# A minibinder on the strands of a copper-binding protein

The surface this binder covers is a patch of β-strands and neighbouring loops on a copper-binding protein from Sandaracinus sp. The 68-residue minibinder meets it mainly with its third and fourth helices and the loop that connects them. Every structure here is computed, and every effect on binding is a prediction from the modelled interface, not a measurement.

Target sequence: MRALALVLALGSLLACEDDAPAGPDGVYTTRGRVEGVGRTALAIRHEAIPTFRDREGQVSGMGSMAMRFFYPEGLDLEGIEEGDPVELTFEVHWSGEHTLLITAIDELPAETELELAADH

Starting binder sequence: DLDFLYGVDEEELRENYPEEYEEGKAEFRELLEEMLEDGFSPEFVEGWEDEFVSHFREWLRQKLRRRQ

Folding the sequences together gives this model.
Amino acid sequence: MRALALVLALGSLLACEDDAPAGPDGVYTTRGRVEGVGRTALAIRHEAIPTFRDREGQVSGMGSMAMRFFYPEGLDLEGIEEGDPVELTFEVHWSGEHTLLITAIDELPAETELELAADH
Amino acid sequence: DLDFLYGVDEEELRENYPEEYEEGKAEFRELLEEMLEDGFSPEFVEGWEDEFVSHFREWLRQKLRRRQ
Repeated sequence: MRALALVLALGSLLACEDDAPAGPDGVYTTRGRVEGVGRTALAIRHEAIPTFRDREGQVSGMGSMAMRFFYPEGLDLEGIEEGDPVELTFEVHWSGEHTLLITAIDELPAETELELAADH
Repeated sequence: DLDFLYGVDEEELRENYPEEYEEGKAEFRELLEEMLEDGFSPEFVEGWEDEFVSHFREWLRQKLRRRQ
């Protein structure tokens, strides 16, 4: 059981989808700040995503928060470092091994002002 | 609508949803362990422990929505 279940694979799946990959359950573009870099994932604090759909397909929105986004081998991350503002496109795969998967990411100008939620 | 959870502090979440809280905390620790294994620095992972409550609220919000 992978910890990805905490954030977006929340709870056991009641989905009626079969096991075959049918493509992403959602695709979103957002901005954020890179807070950590791993070998297969980035930790990014992203801006709110008001169009975000939950596992049942309803628009739930998502507030600004830090999440782990996986990236595929071969994605060009040149120039992307901790602290960088970025724009990313990611796919949601509720039944996938990697629930949040980056398909495109670009560094934004360093002075870009992001609308990130303060915890307070 | 479950947006009210964003106004509830951690102690109140734990008191009102104790089983969910313990489950969510265990899942979040597993997430942090996976990040360490993936090469995130220990300093980053330690700092990310403070993100548990925001992750738990979203996790709980979606879980309760499915009960409805």

At the start, binder Asp38 hydrogen-bonds to the target loop around Arg39 and Thr40, while binder Phe40, Phe44 and Trp48 lie across the strands. Helix 3 passes target Arg68, and the far end of helix 4 reaches the target loop around Ser60. Each design makes one replacement in the running best, initially the starting binder.

## The connecting loop and helix 3

The predicted effect of F40Y on binding, judged against the running best, is a large reduction. Binder Phe40, in the connecting loop, rests against the whole target stretch from Gly36 to Ala43, apart from Arg39 and Thr40. Tyrosine keeps Gly36, Val37 and Gly38 and hydrogen-bonds to the Ala41 backbone, but loses the packing on Ala41, Leu42 and Ala43. Accommodating the hydroxyl probably costs the ring its close fit.

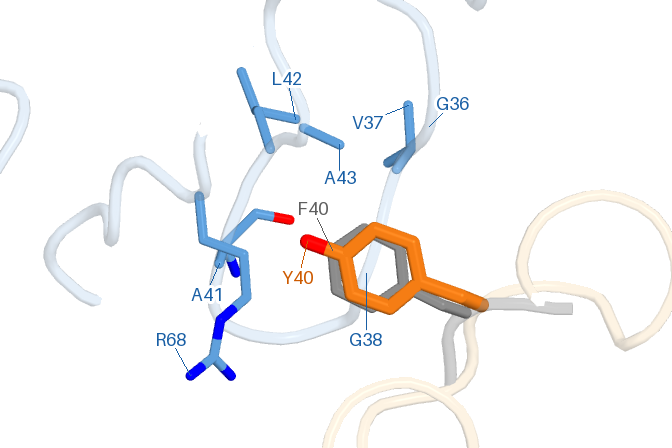
F40Y beside target Gly36 to Gly38, Ala41 to Ala43 and Arg68, with the old side chain gray, the new one orange and target residues blue. Only one of the repeated predictions is pictured each time, with dashes for its possible hydrogen bonds; the text counts only contacts that most of the models share.

In this model, E37D appears to leave the binder no better or worse at binding the target. This helix 3 residue hydrogen-bonds to target Arg39 through its backbone, before and after, so shortening the side chain plausibly matters little.

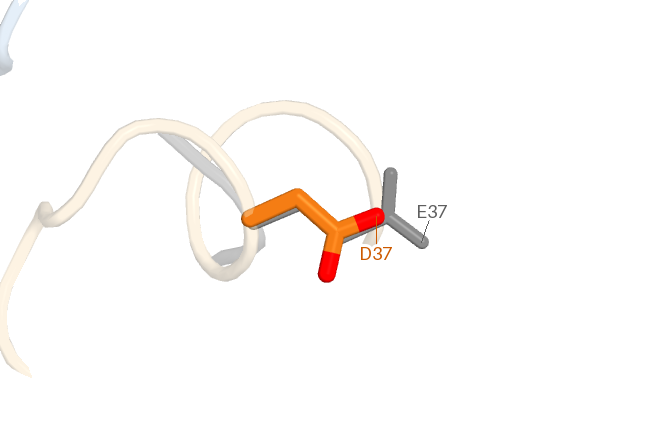
E37D, with no target residue close enough to be drawn.

For E34I, predicted binding falls below the running best. Binder Glu34, on helix 3, forms a salt bridge with target Arg68 and leans on Arg2. Isoleucine only grazes Ala3 and Arg68. The likely cost is the lost charge pairing, which a branched hydrocarbon cannot supply.

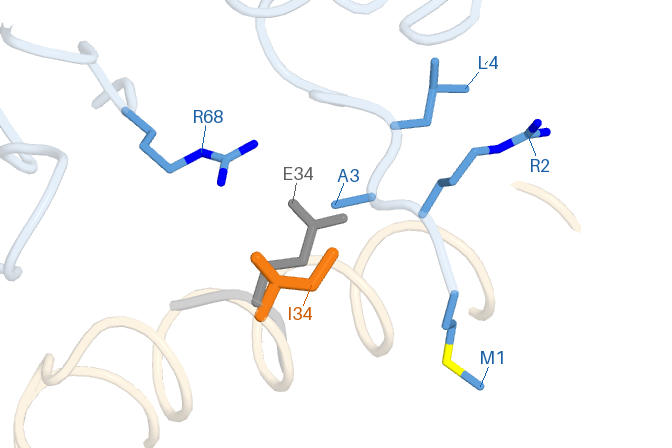
E34I with target Met1 to Leu4 and Arg68.

## The rim and the connecting loop

With Q62H, binding to the target holds steady, per the model. Binder Gln62, on helix 4, brushes target Leu8, Phe52 and Trp94, and histidine brushes Asp54 instead. Neither makes a firm contact here, so little seems to be at stake.

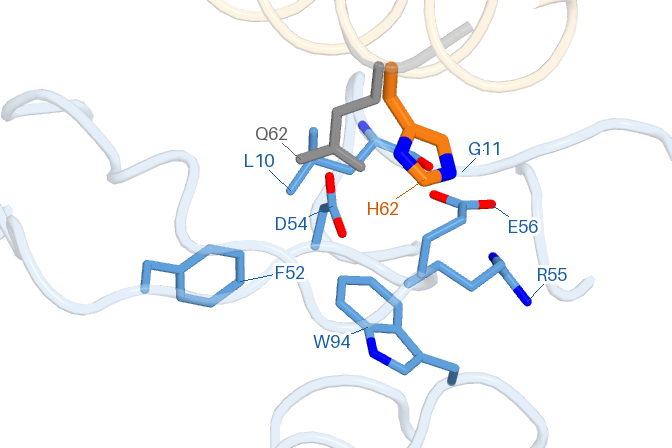
Q62H among target residues including Phe52, Asp54, Arg55 and Trp94.

What E30Q does, in the prediction, is leave binding as it was. Binder Glu30, on helix 3, only skims the target's first three residues, and glutamine has no lasting contact. A like-charge approach between binder Glu51 and target Asp119 also disappears, without apparent benefit.

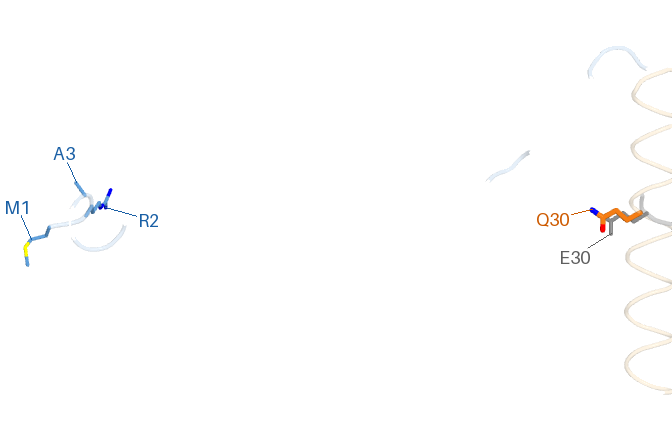
E30Q near target Met1, Arg2 and Ala3.

The computed effect of F40K on binding is a large reduction. The binder can no longer be placed on the target with confidence, so the new contacts are unknown. A flexible, charged lysine is presumably a poor substitute for a flat ring on this uncharged patch.

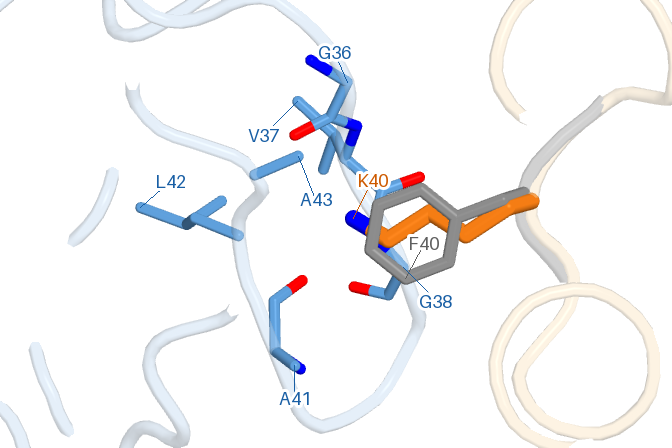
F40K laid onto the earlier design's pose, with target Gly36 to Gly38 and Ala41 to Ala43.

In this model, R66Q leaves binding about the same. Binder Arg66, at the end of helix 4, rests on target Glu56 but lies near the like-charged Arg55. Glutamine removes that pairing and packs on Arg55 instead. Any relief from repulsion may be offset by the lost Glu56 contact.

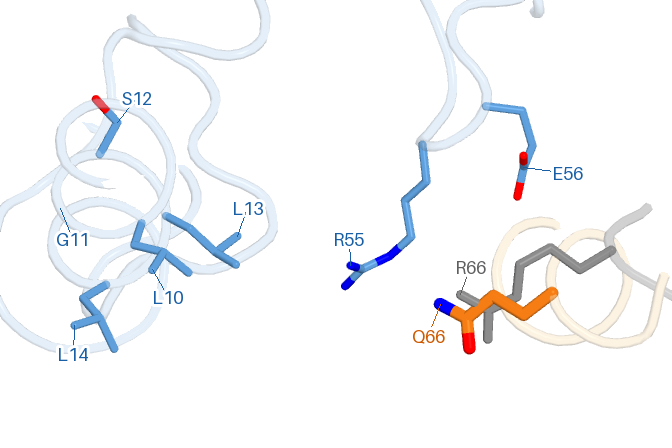
R66Q with target Arg55, Glu56 and Leu10 to Leu14.

## Along helices 3 and 4

The prediction for M35Y places it far below the running best. Binder Met35, on helix 3, lies against target Arg68. Tyrosine does too, but the binder shifts, and its Leu31 loses Arg68 while its Arg66 loses target Glu56. Binder Glu51 also leaves target Asp119. A rigid ring seems too bulky for a space that flexible methionine can adapt to.

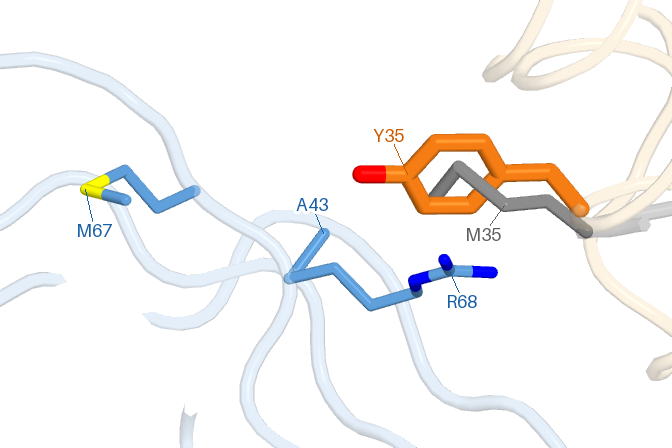
M35Y with target Ala43, Met67 and Arg68.

With H55R, modelled binding drops. Binder His55, on helix 4, packs against target Val7 and Met65 and hydrogen-bonds to the Ala66 backbone. Arginine keeps that bond and packs on Ala66, but gives up both hydrophobic partners.

Elsewhere, binder Glu51 gains target His120, binder Gln62 bonds to the target's Gly61 backbone, and binder Arg65 takes over Arg61's bond to target Ser60. These gains do not compensate, which suggests that the compact ring's fit beside Met65 matters.

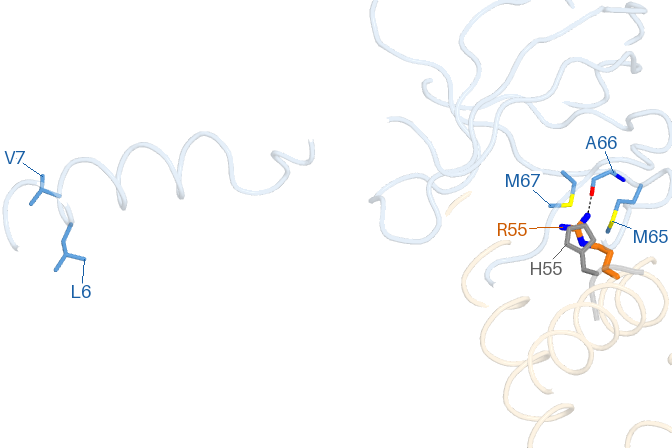
H55R with target Leu6, Val7 and Met65 to Met67.

What R61S does is leave predicted binding essentially unchanged. Binder Arg61, on helix 4, donates a hydrogen bond to the backbone of target Ser60, whereas the short serine makes no steady contact. Binder Asp50 picks up target His120. The lost bond seems dispensable, perhaps because water easily stands in at this edge.

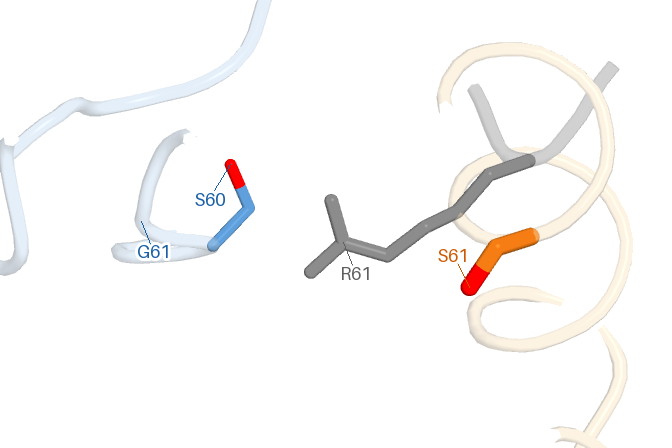
R61S near target Ser60 and Gly61.

The predicted effect of R57I on binding is an improvement. Neither arginine nor isoleucine at this helix 4 position stays in contact with the target, although binder Trp48 now also packs on target Arg68. The replacement may act through the binder's own packing or charge, but the contacts do not establish how. R57I is carried forward into the running best.

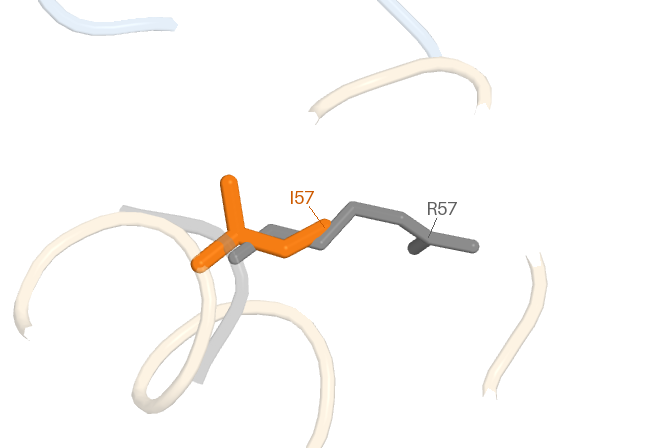
R57I, with no target residue near enough to be drawn.

## The binder's loops and the far end of helix 4

In this model, F40G appears to leave the binder far worse at binding the target. As with lysine, no reliable binding arrangement emerges. Glycine offers no side chain to cover the target patch from Gly36 to Ala43, and it may also loosen the connecting loop.

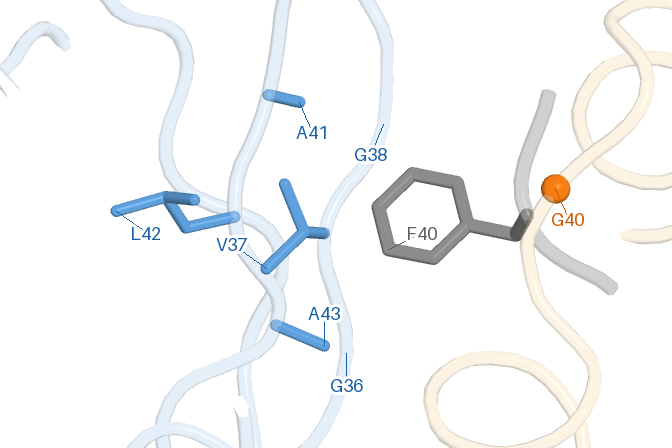
F40G laid onto the earlier design's pose, with target Gly36 to Gly38 and Ala41 to Ala43.

For V8L, predicted binding is level with the running best. This position, in an early binder loop, has no steady target contact with either side chain. Binder Arg61 loses its bond to target Ser60, again with little apparent consequence.

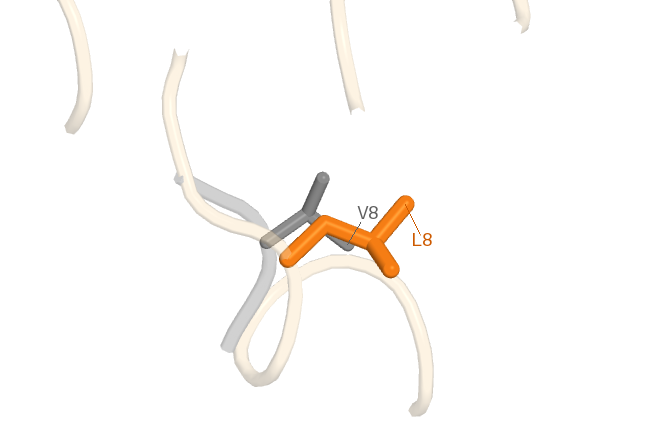
V8L, with no target residue within drawing distance.

With R66F, binding to the target drops, per the model. In the running best, binder Arg66 sits near the like-charged target Arg55, and phenylalanine only grazes Glu56. Glutamine removed the same charge without penalty, so the likelier problem is a hydrophobic ring left with little to pack on beside a charged loop.

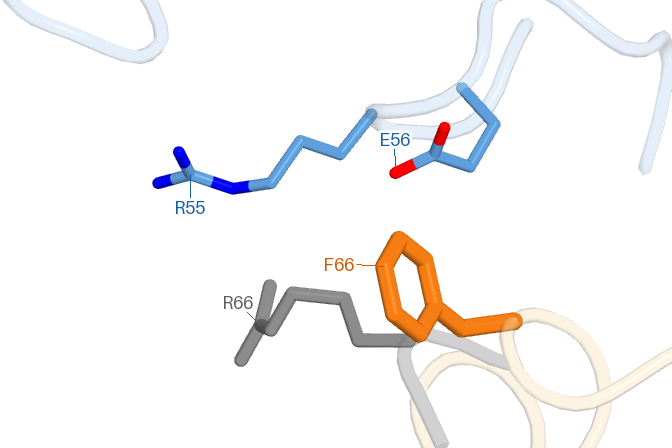
R66F with target Arg55 and Glu56.

What R61Y does, as computed, is reduce binding. Tyrosine loses the bond to the target's Ser60 backbone and finds no lasting partner. The binder shifts, bringing its Met35 against target Arg68. Serine lost the same bond harmlessly, so the ring's bulk and the accompanying shift are more plausible causes.

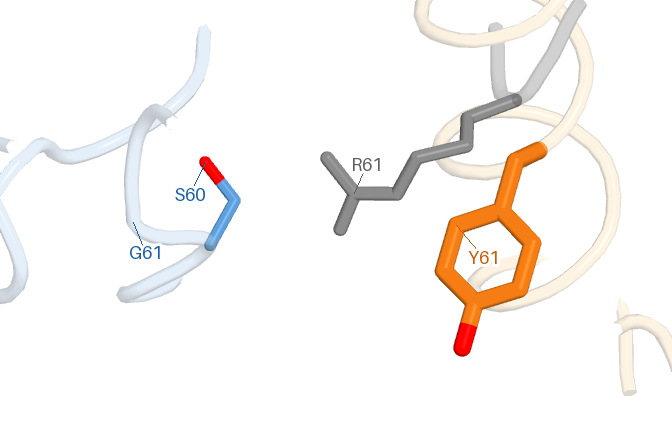
R61Y near target Ser60 and Gly61.

## Side chains facing the strands

The modelled effect of L31W on binding is a large reduction. Binder Leu31, on helix 3, packs against target Arg68, and tryptophan adds Met67. But the binder moves, and three helix 4 contacts go: Trp48 with target Arg68, Glu51 with target Ala66, and Glu58 with target Met65. As at binder position 35, a large ring seems to lever the helices out of place.

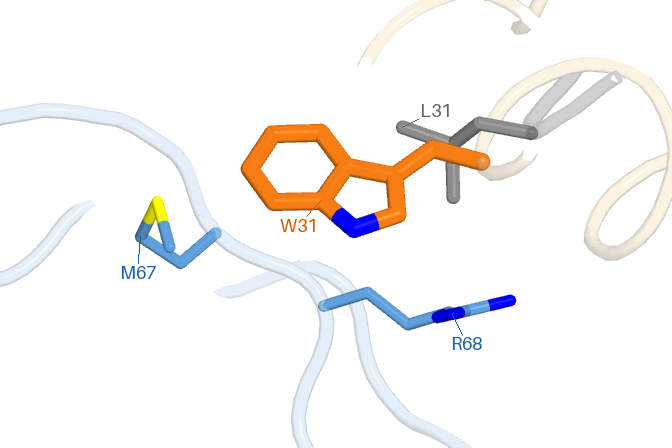
L31W with target Met67 and Arg68.

In this model, F40M appears to leave the binder worse at binding the target. Methionine touches the same target residues as phenylalanine, yet the binder shifts. Its Trp48 trades packing on target Arg68 for a hydrogen bond to Glu35, and its Arg61 releases target Ser60. The penalty is milder than with tyrosine, lysine or glycine, suggesting that nonpolar bulk does part of the job and the flat ring does the rest.

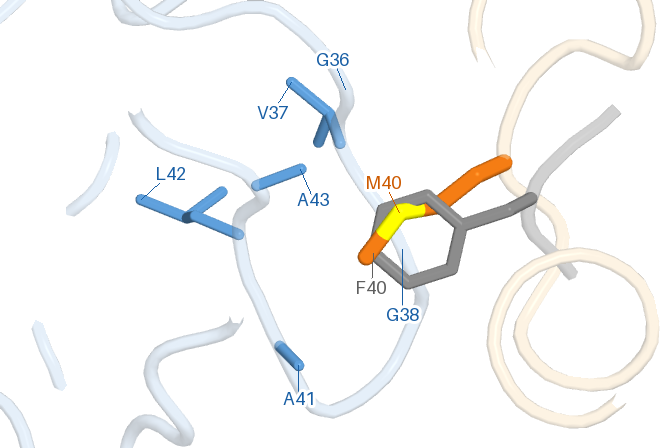
F40M with target Gly36 to Gly38 and Ala41 to Ala43.

The prediction for W48F places it above the running best. Binder Trp48, on helix 4, spreads over target Ala43, Ala66, Met67 and Arg68, while phenylalanine keeps only Ala66. The smaller ring may let the helix settle more comfortably on the strands, though the reduced contact does not itself explain the gain. W48F is carried forward.

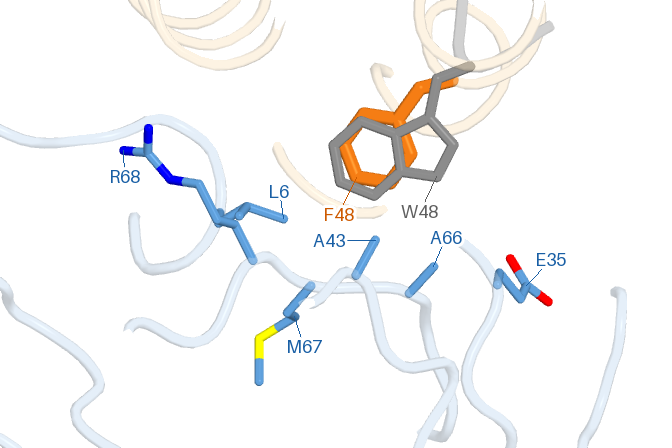
W48F with target Glu35, Ala43 and Ala66 to Arg68.

## The whole interface

The best design overall combines R57I and W48F. It is predicted to bind far better than the starting binder, and its interface is modelled with confidence.

Final binder sequence: DLDFLYGVDEEELRENYPEEYEEGKAEFRELLEEMLEDGFSPEFVEGFEDEFVSHFIEWLRQKLRRRQ

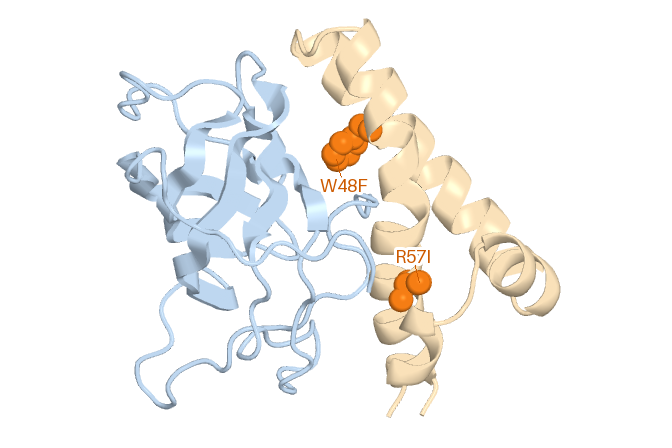
The final complex, with the target pale blue, the binder pale orange and the side chains changed by R57I and W48F as orange spheres.

The predictions favor, above all, phenylalanine at binder position 40, lying over target Gly36 to Gly38 and Ala41 to Ala43. Adding a hydroxyl, introducing a charge or removing the side chain carries a large predicted cost, and even methionine falls short. Nearby, binder Asp38 forms a hydrogen-bond network with target Arg39 to Ala41, and binder Phe44 covers target Glu35, Gly36 and Ala43. Both persist in the final model, though neither is tested by replacement.

Around target Arg68, the predictions favor an acid at binder position 34 and the aliphatic Leu31 and Met35 over large rings. Along helix 4, they favor phenylalanine over tryptophan at 48, and histidine over arginine at 55, where it packs on target Met65 and bonds to the Ala66 backbone. Isoleucine is preferred to arginine at 57 despite making no steady contact. The final model also has untested salt bridges from binder Glu51 to target Arg45 and from binder Arg65 to target Asp54.

At the rim, binder positions 30, 37, 61, 62 and 66 accept the polar replacements tried, with no predicted gain, while aromatic rings at 61 and 66 are best avoided. Overall, the predictions favor side chains sized to sit flat on the strands over bulkier ones that touch more of the target.